# Mutating a nanobody against a Flavobacteriaceae outer membrane beta-barrel protein

The target, an outer membrane beta-barrel protein from Flavobacteriaceae: MTSKLKLLTTLMILFSIADTYCQNFEFGVSGGLLNGSSRVMENNASASYSDTGFYLGLYSKIQLNKKIMIIPEIDYGNLNDSSFGFLSARVGYYLNHSFYLQGGGQMTYLFDVLNDEISKTGLDLSLGIGYDITNKFNIQARYALELTNRIKEPTTDVKGKFNWLHIGLGYTF

The starting nanobody, numbered sequentially rather than by an antibody scheme: QVQLVESGGGLVQAEGSLRLSCLVSGDMENYLFLGWYRQAPGKQREFVARISIAGSTHYADSVRGRFTISKDNSKKTLYLQMGSLQPEDTAVYYCRLFSYRSYWGQGTQVTVSS

The predicted pose of the binder on its target:
């Protein structure tokens, strides 16, 4: 098998996969309220702080069957003058024609933090619900619990974590 | 929102001491840490010391044993006691409060003459 024939075969397979994705999934935009909270824990002491702003996002819906969908999403969020990035992949499970549960993973990024003692990247577990108002409009709420520790320095038993609440509307094209 | 105002900088002879203060105005109660950083001319800002809500401290290797960070919650003030100062400690010193974002003070100049 020549290198040119292998390359041509590979390109044809990749084209077929891409064509399948275009036929089987939908795109949408989202936006709404973003609540971000920081939580600090050290031995017997804890403190938390939250603030509310907005998010805007781009998502896809990949319907696997009548009940199960996959929702990859990228979001930009803002709390006062602080900016955040979110990359999530959630599985949606329909309990009826309109109402679904969702759960998945999320990666968060802090744009306004220097790369020092604080980790700019975090990983979250996301859980939530959603409701298809129409075939194109949906409303959803999801809560993300950070699994990672934002404080890099291990010499103290201090844990810093962020939790996120997205409540918003989506429009699927 | 939160404002941080440093004071206590100045000119000091080598082997001398200074105490920096940082007054925190606004909502101070919920933070991941409070800390001190410094920036010498032409250098990047570097970590000096931090203190947690329970009072646990951490120091950069270059200042360990010479500097002491402390706080007084009732006065909303963060302190840095600097001893055995050397010319290489010359920098602008910044205080920082971090919650979901960083809040920085304006900085206070520390100059150590030989």
């Amino acid at each position: 098998m020549t290198s040119k024939l292998k390359l041509l075969t590979t390109l044809m397979i990749l084209f077929s996969i891409a064509d399948t994705y275009c036929q089987n999934f939908e795109f949408g935009v989202s936006g709404g309220l973003l609540n971000g909270s920081s939580r600090v824990m050290e031995n017997n002491a804890s403190a938390s702080y939250s603030d509310t702003g907005f998010y805007l996002g781009l998502y896809s819906k990949i319907q696997l069957n009548k009940k199960i969908m996959i929702i990859p999403e990228i979001d930009y969020g803002n709390l006062n003058d602080s900016s955040f990035g979110f990359l999530s992949a959630r599985v949606g499970y329909y309990l009826n024609h309109s109402f679904y549960l969702q759960g998945g993973g999320q990666m968060t990024y802090l744009f306004d933090v220097l790369n020092d003692e604080i980790s700019k990247t975090g990983l979250d577990l996301s859980l939530g619900i959603g409701y298809d108002i129409t075939n194109k409009f949906n409303i959803q709420a999801r809560y993300a619990l950070e699994l990672t520790n934002r404080i890099k320095e291990p010499t103290t038993d201090v844990k810093g974590k962020f939790n996120w609440l997205h409540i918003g509307l989506g429009y699927t094209f | 929102q939160v404002q941080l105002v440093e004071s206590g900088g100045g000119l000091v002879q080598a082997e001398g001491s200074l105490r920096l203060s940082c007054l925190v105005s606004g909502d101070m109660e919920n933070y991941l840490f409070l800390g001190w950083y410094r920036q010498a001319p032409g250098k990047q800002r570097e970590f000096v010391a931090r203190i947690s809500i329970a009072g646990s401290t951490h120091y950069a290797d270059s200042v360990r044993g010479r500097f002491t960070i402390s706080k007084d919650n009732s006065k909303k003030t963060l302190y840095l006691q600097m001893g055995s100062l050397q010319p290489e400690d010359t920098a602008v010193y910044y205080c920082r409060l971090f919650s979901y974002r960083s809040y920085w003070g304006q900085g206070t100049q520390v100059t150590v003459s030989s």

All structures and binding effects here are computed, not measured.

## Leu32→Pro, Gly55→His, Phe98→His and Tyr100→Gly

Q: Is this variant predicted to bind better than, worse than, or the same as the starting design?

A: Worse, so the starting design remains the current lead. Its Leu32, Phe98 and Tyr100 all rest against target Phe162, and Tyr100 hydrogen-bonds to target Asp51 and Asn80. Binder Gly55 only grazes target Glu42. The variant cannot be placed reliably, plausibly because so much hydrophobic surface disappears.

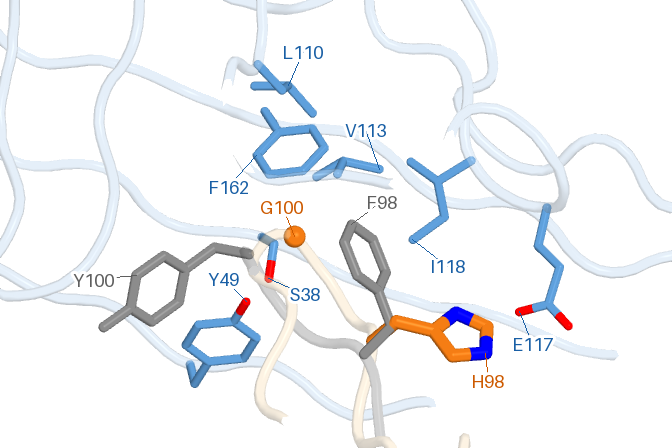
Tyr100→Gly and Phe98→His, with old side chains gray, new ones orange, and target residues including Tyr49 and Phe162 blue. These views use one predicted model apiece and draw its polar contacts as dashes; the discussion ignores those that don't recur across predictions.

## Ser102→Asp

Q: Does Ser102→Asp sacrifice predicted binding strength?

A: No, predicted strength improves greatly. Ser102, in the binder's CDR3, has no lasting partner, whereas aspartate meets target Val113 and hydrogen-bonds to the backbone of target Leu114. A carboxylate readily accepts backbone hydrogen bonds, which may secure this target loop. Binder Tyr37 also switches its hydrogen bond from target Glu117 to Asp116. This variant becomes the current lead.

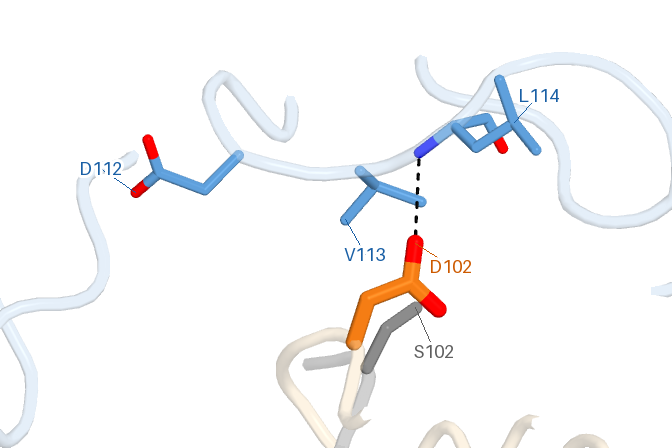
Ser102→Asp with target Asp112, Val113 and Leu114.

## Phe98→Ile

Q: Is predicted binding gained or reduced with Phe98→Ile?

A: Reduced, and the lead stands. The CDR3 ring spans target Leu110, Val113, Ile118 and Phe162. Isoleucine reaches only Ile118 and the binder shifts, suggesting that in this design the smaller side chain underfills the hydrophobic patch.

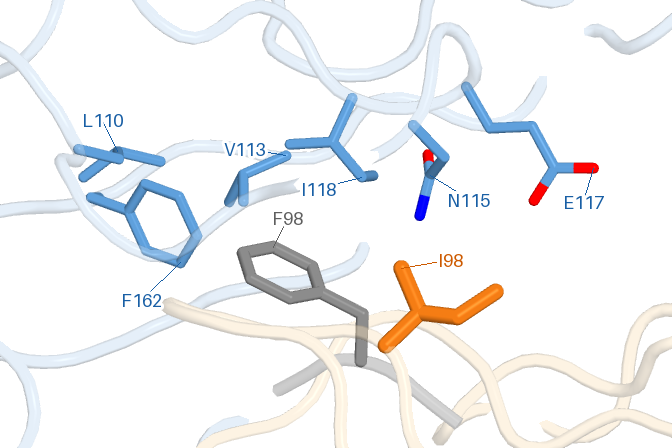
Phe98→Ile with target Leu110, Val113, Ile118 and Phe162.

## Arg50→Ser, Ile53→Leu, Arg96→Gln and Asp102→Glu

Q: Would these mutations likely compromise the binder's hold?

A: Yes, the predicted hold weakens severely, and they are dropped. In the lead, Arg50 forms a salt bridge with target Glu117, Ile53 touches target Val40 and Ala47, and Arg96 and Asp102 hydrogen-bond to target Leu114's backbone. Removing two arginines beside an acidic loop may hurt, but there is no dependable pose and no mutation is isolated.

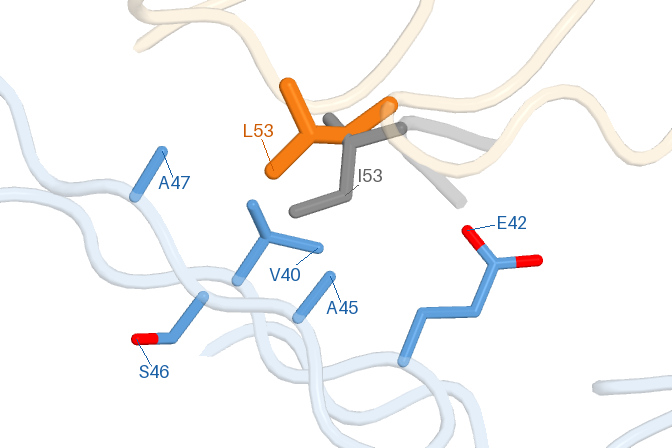
Ile53→Leu with target Val40, Glu42 and Ala47.

## Asn30→Arg and Phe98→Ile

Q: Is this variant predicted to bind more strongly?

A: No, it is predicted to bind more weakly, and is set aside. In CDR1, Arg30 gains a salt bridge with target Asp51 but loses asparagine's hydrogen bond to target Ser48's backbone. Binder Ile98 again reaches only target Ile118, a loss the new bridge apparently cannot offset.

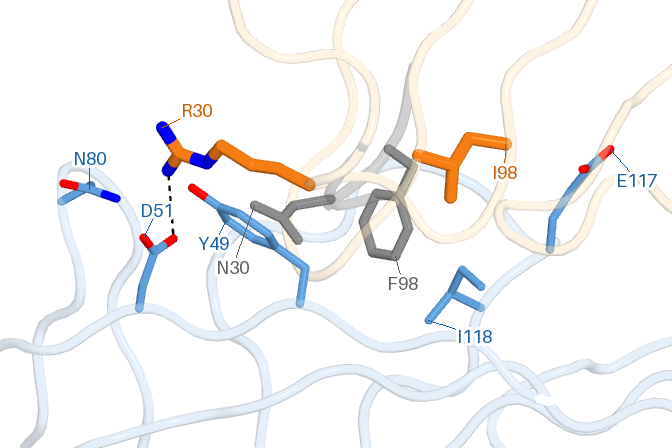
Asn30→Arg and Phe98→Ile, the old binder overlaid on the new pose, with target Tyr49, Asp51 and Ile118.

## Leu32→Ile

Q: Is predicted binding with Leu32→Ile better than, worse than, or the same as the current lead's?

A: Much worse, so the lead is unchanged. This CDR1 position keeps target Val40 but trades target Ser38 and Gly160 for Ile118 and Ile151. The binder moves, and its Phe33 leaves target Glu117 and Ile118. Branching nearer the backbone seems to fit poorly in these surroundings.

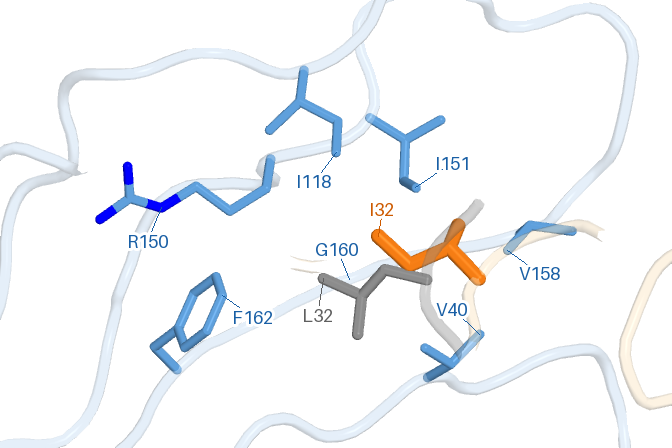
Leu32→Ile with target Val40, Ile118, Ile151 and Gly160.

## Ser52→His, Ala54→Leu, Arg96→Gly and Ser99→Pro

Q: Do these mutations sacrifice binding strength?

A: Yes, predicted strength falls sharply, and the variant is discarded. The lead's Ser52 and Ala54 hydrogen-bond to target Glu42, its Arg96 holds target Leu114, and its Ser99 scarcely meets the target. No trustworthy pose emerges. Crowding at position 52 or a distorted CDR3 could be responsible.

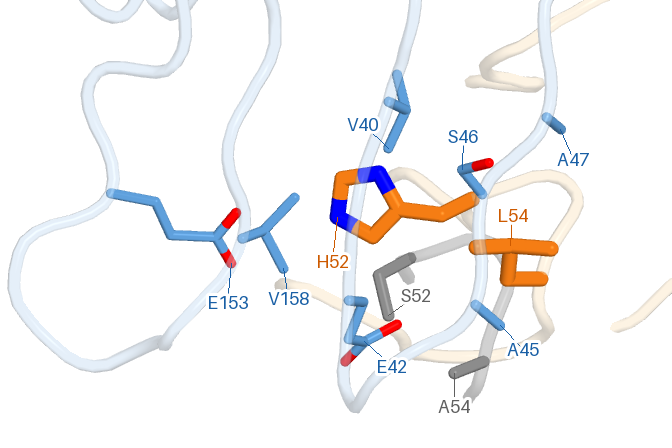
Ala54→Leu and Ser52→His with target Val40, Glu42 and Ala45.

## Ser52→Gly and Ile53→Arg

Q: Is modelled binding gained or reduced with this pair?

A: Greatly reduced, so neither is kept. In CDR2, glycine loses serine's hydrogen bond to target Glu42. Binder Arg53 bonds to that glutamate through its backbone and reaches target Tyr49, but abandons target Val40 and Ala47, a nonpolar surface that probably suits isoleucine better.

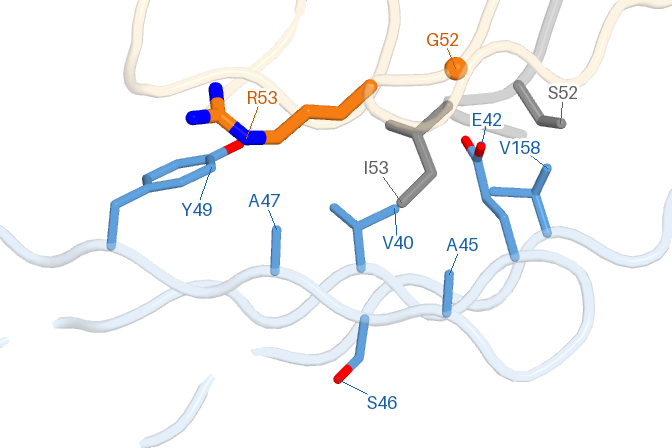
Ile53→Arg and Ser52→Gly with target Val40, Glu42, Ala47 and Tyr49.

## Ile53→Val

Q: Would Ile53→Val likely compromise the binder's hold?

A: Yes, the computed hold loosens, so isoleucine stays. Valine, one carbon smaller, still touches target Val40 and Ala47, so its partners do not explain the result. Distant changes may contribute: binder Asn30 loses its bond to target Ser48, and binder Tyr100 leaves target Phe162.

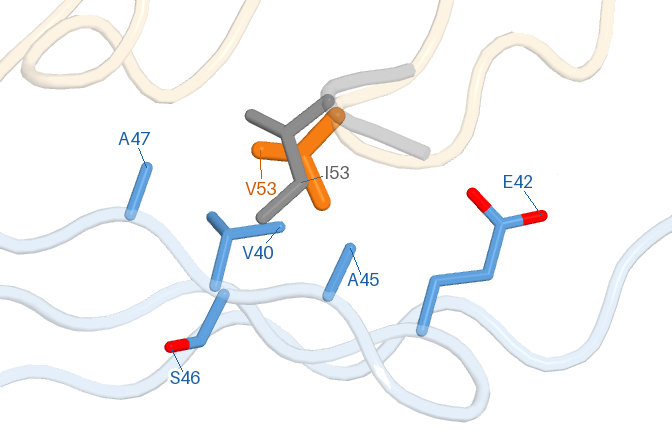
Ile53→Val with target Val40 and Ala47.

## Leu32→Ile, Ala54→Leu, His58→Lys and Tyr100→Phe

Q: Is this variant predicted to bind more strongly?

A: Yes, predicted binding strengthens, making it the current lead. In CDR2, Leu54 loses alanine's backbone hydrogen bond but spreads over target Val40, Glu42 and Ala45 through Ala47. Binder Lys58 forms a salt bridge with target Glu153, which histidine only brushed. Binder Phe100 gives up the hydrogen bond to target Asp51 while extending onto target Gly36 through Ser38. Binder Ile32 touches only target Ser38.

The pose shifts, and broader strand coverage may explain the gain, though no single mutation can be credited. Leu32→Ile, damaging alone, may be accommodated or outweighed here.

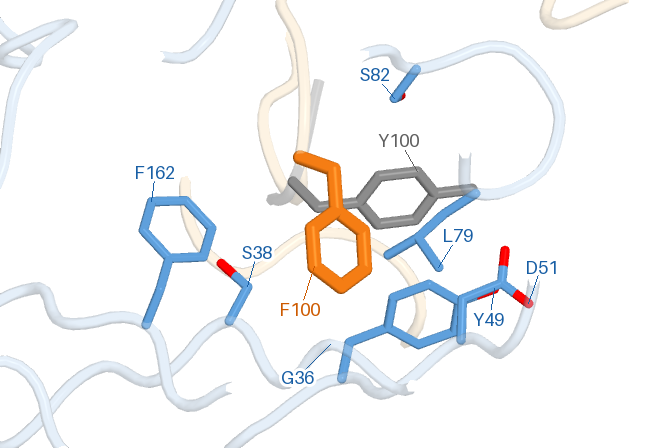
Tyr100→Phe with target Gly36, Ser38, Tyr49, Asp51 and Phe162.

## Asn30→Arg

Q: Is Asn30→Arg expected to make binding better, worse, or the same?

A: About the same, and the lead keeps asparagine. Both side chains lie against target Tyr49. Arginine adds a hydrogen bond to it, perhaps offset by binder Phe100 losing touch with target Ser50 and Asp51.

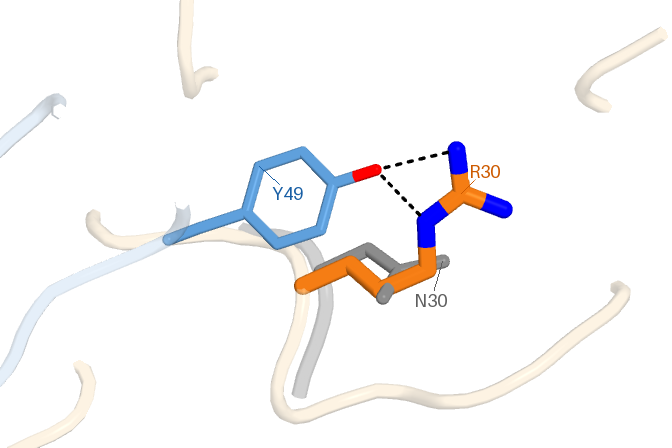
Asn30→Arg with target Tyr49.

## Ile32→Glu and Arg50→Gln

Q: Does this pair sacrifice binding strength?

A: Yes, much predicted strength is lost, and the lead stands. Binder Ile32 touches target Ser38, while binder Arg50 pairs with target Glu117. The variant's placement is uncertain, but adding an acid near hydrophobic strand residues and removing a salt bridge could both be costly.

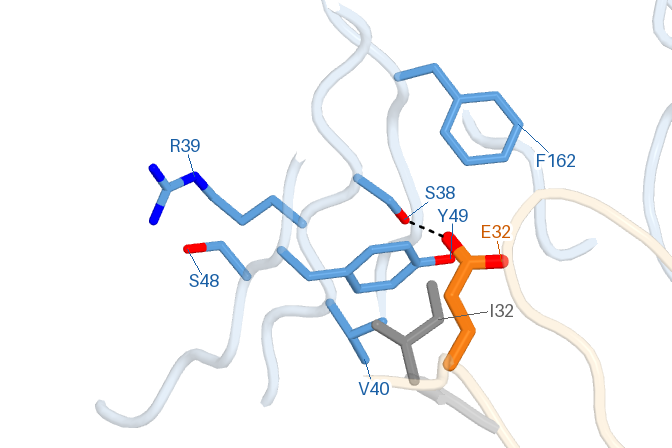
Ile32→Glu with target Ser38, Val40 and Phe162.

## Ser52→Lys and Arg101→Val

Q: Is predicted binding gained or reduced with these mutations?

A: Sharply reduced, so both are dropped. Binder Ser52 hydrogen-bonds to target Glu42, while binder Arg101 bonds to target Asp81's backbone and forms a salt bridge with target Asp112. Valine's side chain cannot replace those bonds, and lysine may be too long for position 52. Without a reliable pose, both explanations are tentative.

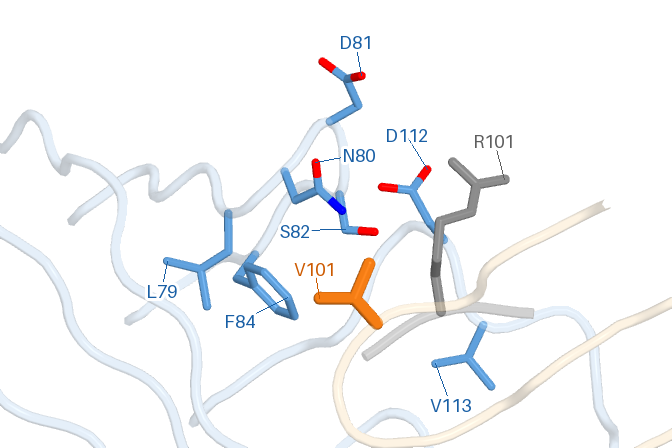
Arg101→Val with target Asp81, Ser82 and Asp112.

## Ser52→Thr and Phe98→Ile

Q: Would this pair likely compromise the binder's hold?

A: Unlikely; the hold is predicted to tighten, and this variant becomes the current lead. The mutated residues' contacts do not explain why: Thr52 loses the hydrogen bond to target Glu42, and Ile98 keeps target Ile118 while exchanging target Val113 and Phe162 for Glu117.

However, binder Ile32 now nestles against target Val40, Ile118, Ile151 and Phe162. It may fill space the ring vacates, which could explain why Ile98 fares worse alongside Leu32. Threonine's contribution is not isolated.

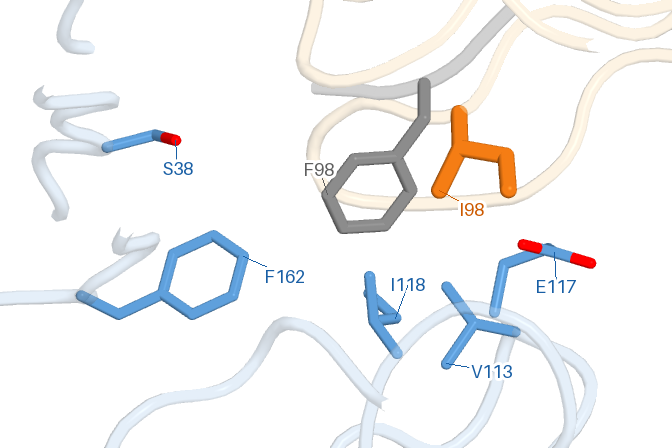
Phe98→Ile with target Val113, Glu117, Ile118 and Phe162.

## Ile32→Tyr, Ile53→Met, Phe100→Ser and Asp102→Tyr

Q: Is this variant predicted to bind more strongly?

A: No, predicted binding is far weaker, and the lead is retained. Its Ile32, Ile53 and Phe100 cover the strand surface around target Val40, Tyr49 and Phe162, and its Asp102 bonds to the backbones of target Asp112 and Leu114. The variant finds no convincing pose. Serine probably leaves a cavity, and the tyrosines may crowd their sites.

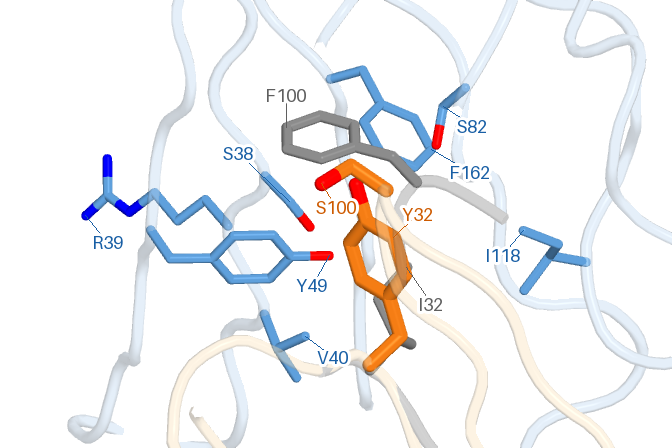
Phe100→Ser and Ile32→Tyr, overlaid on the earlier design's pose, with target Val40, Tyr49 and Phe162.

## The best design and what the target wants

The best design carries Leu32→Ile, Ser52→Thr, Ala54→Leu, His58→Lys, Phe98→Ile, Tyr100→Phe and Ser102→Asp. Its interface is confidently modelled, and it is predicted to bind far better than the start.

Its sequence: QVQLVESGGGLVQAEGSLRLSCLVSGDMENYIFLGWYRQAPGKQREFVARITILGSTKYADSVRGRFTISKDNSKKTLYLQMGSLQPEDTAVYYCRLISFRDYWGQGTQVTVSS

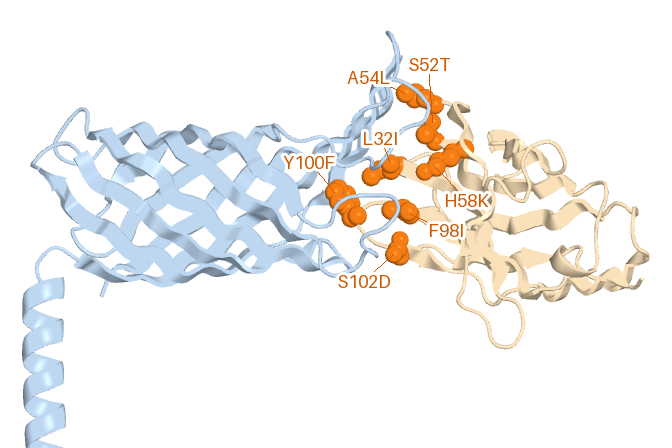
The final complex, with the target pale blue, the binder pale orange, and side chains that differ from the start as orange spheres.

The predictions favor hydrophobic coverage of the target's strands: an aromatic ring at binder position 100 against target Tyr49, Leu79, Phe84 and Phe162, with isoleucine at 53 and leucine at 54 around target Val40. Binder positions 32 and 98 need nonpolar side chains and seem best chosen together, since isoleucine at either alone lowers predicted binding.

Along the acidic loops, the predictions favor binder arginines at 50, 96 and 101, facing target Glu117, Asp116 and Asp112 respectively. Aspartate at binder position 102, bonding to the loop backbone, is the clearest single gain. They disfavor variants that strip these arginines, remove the ring at 100, shorten Ile53, put proline, glutamate or tyrosine at 32, or replace the small hydroxyl side chain at 52 with glycine or something bulky, although most of that evidence comes from combined mutations.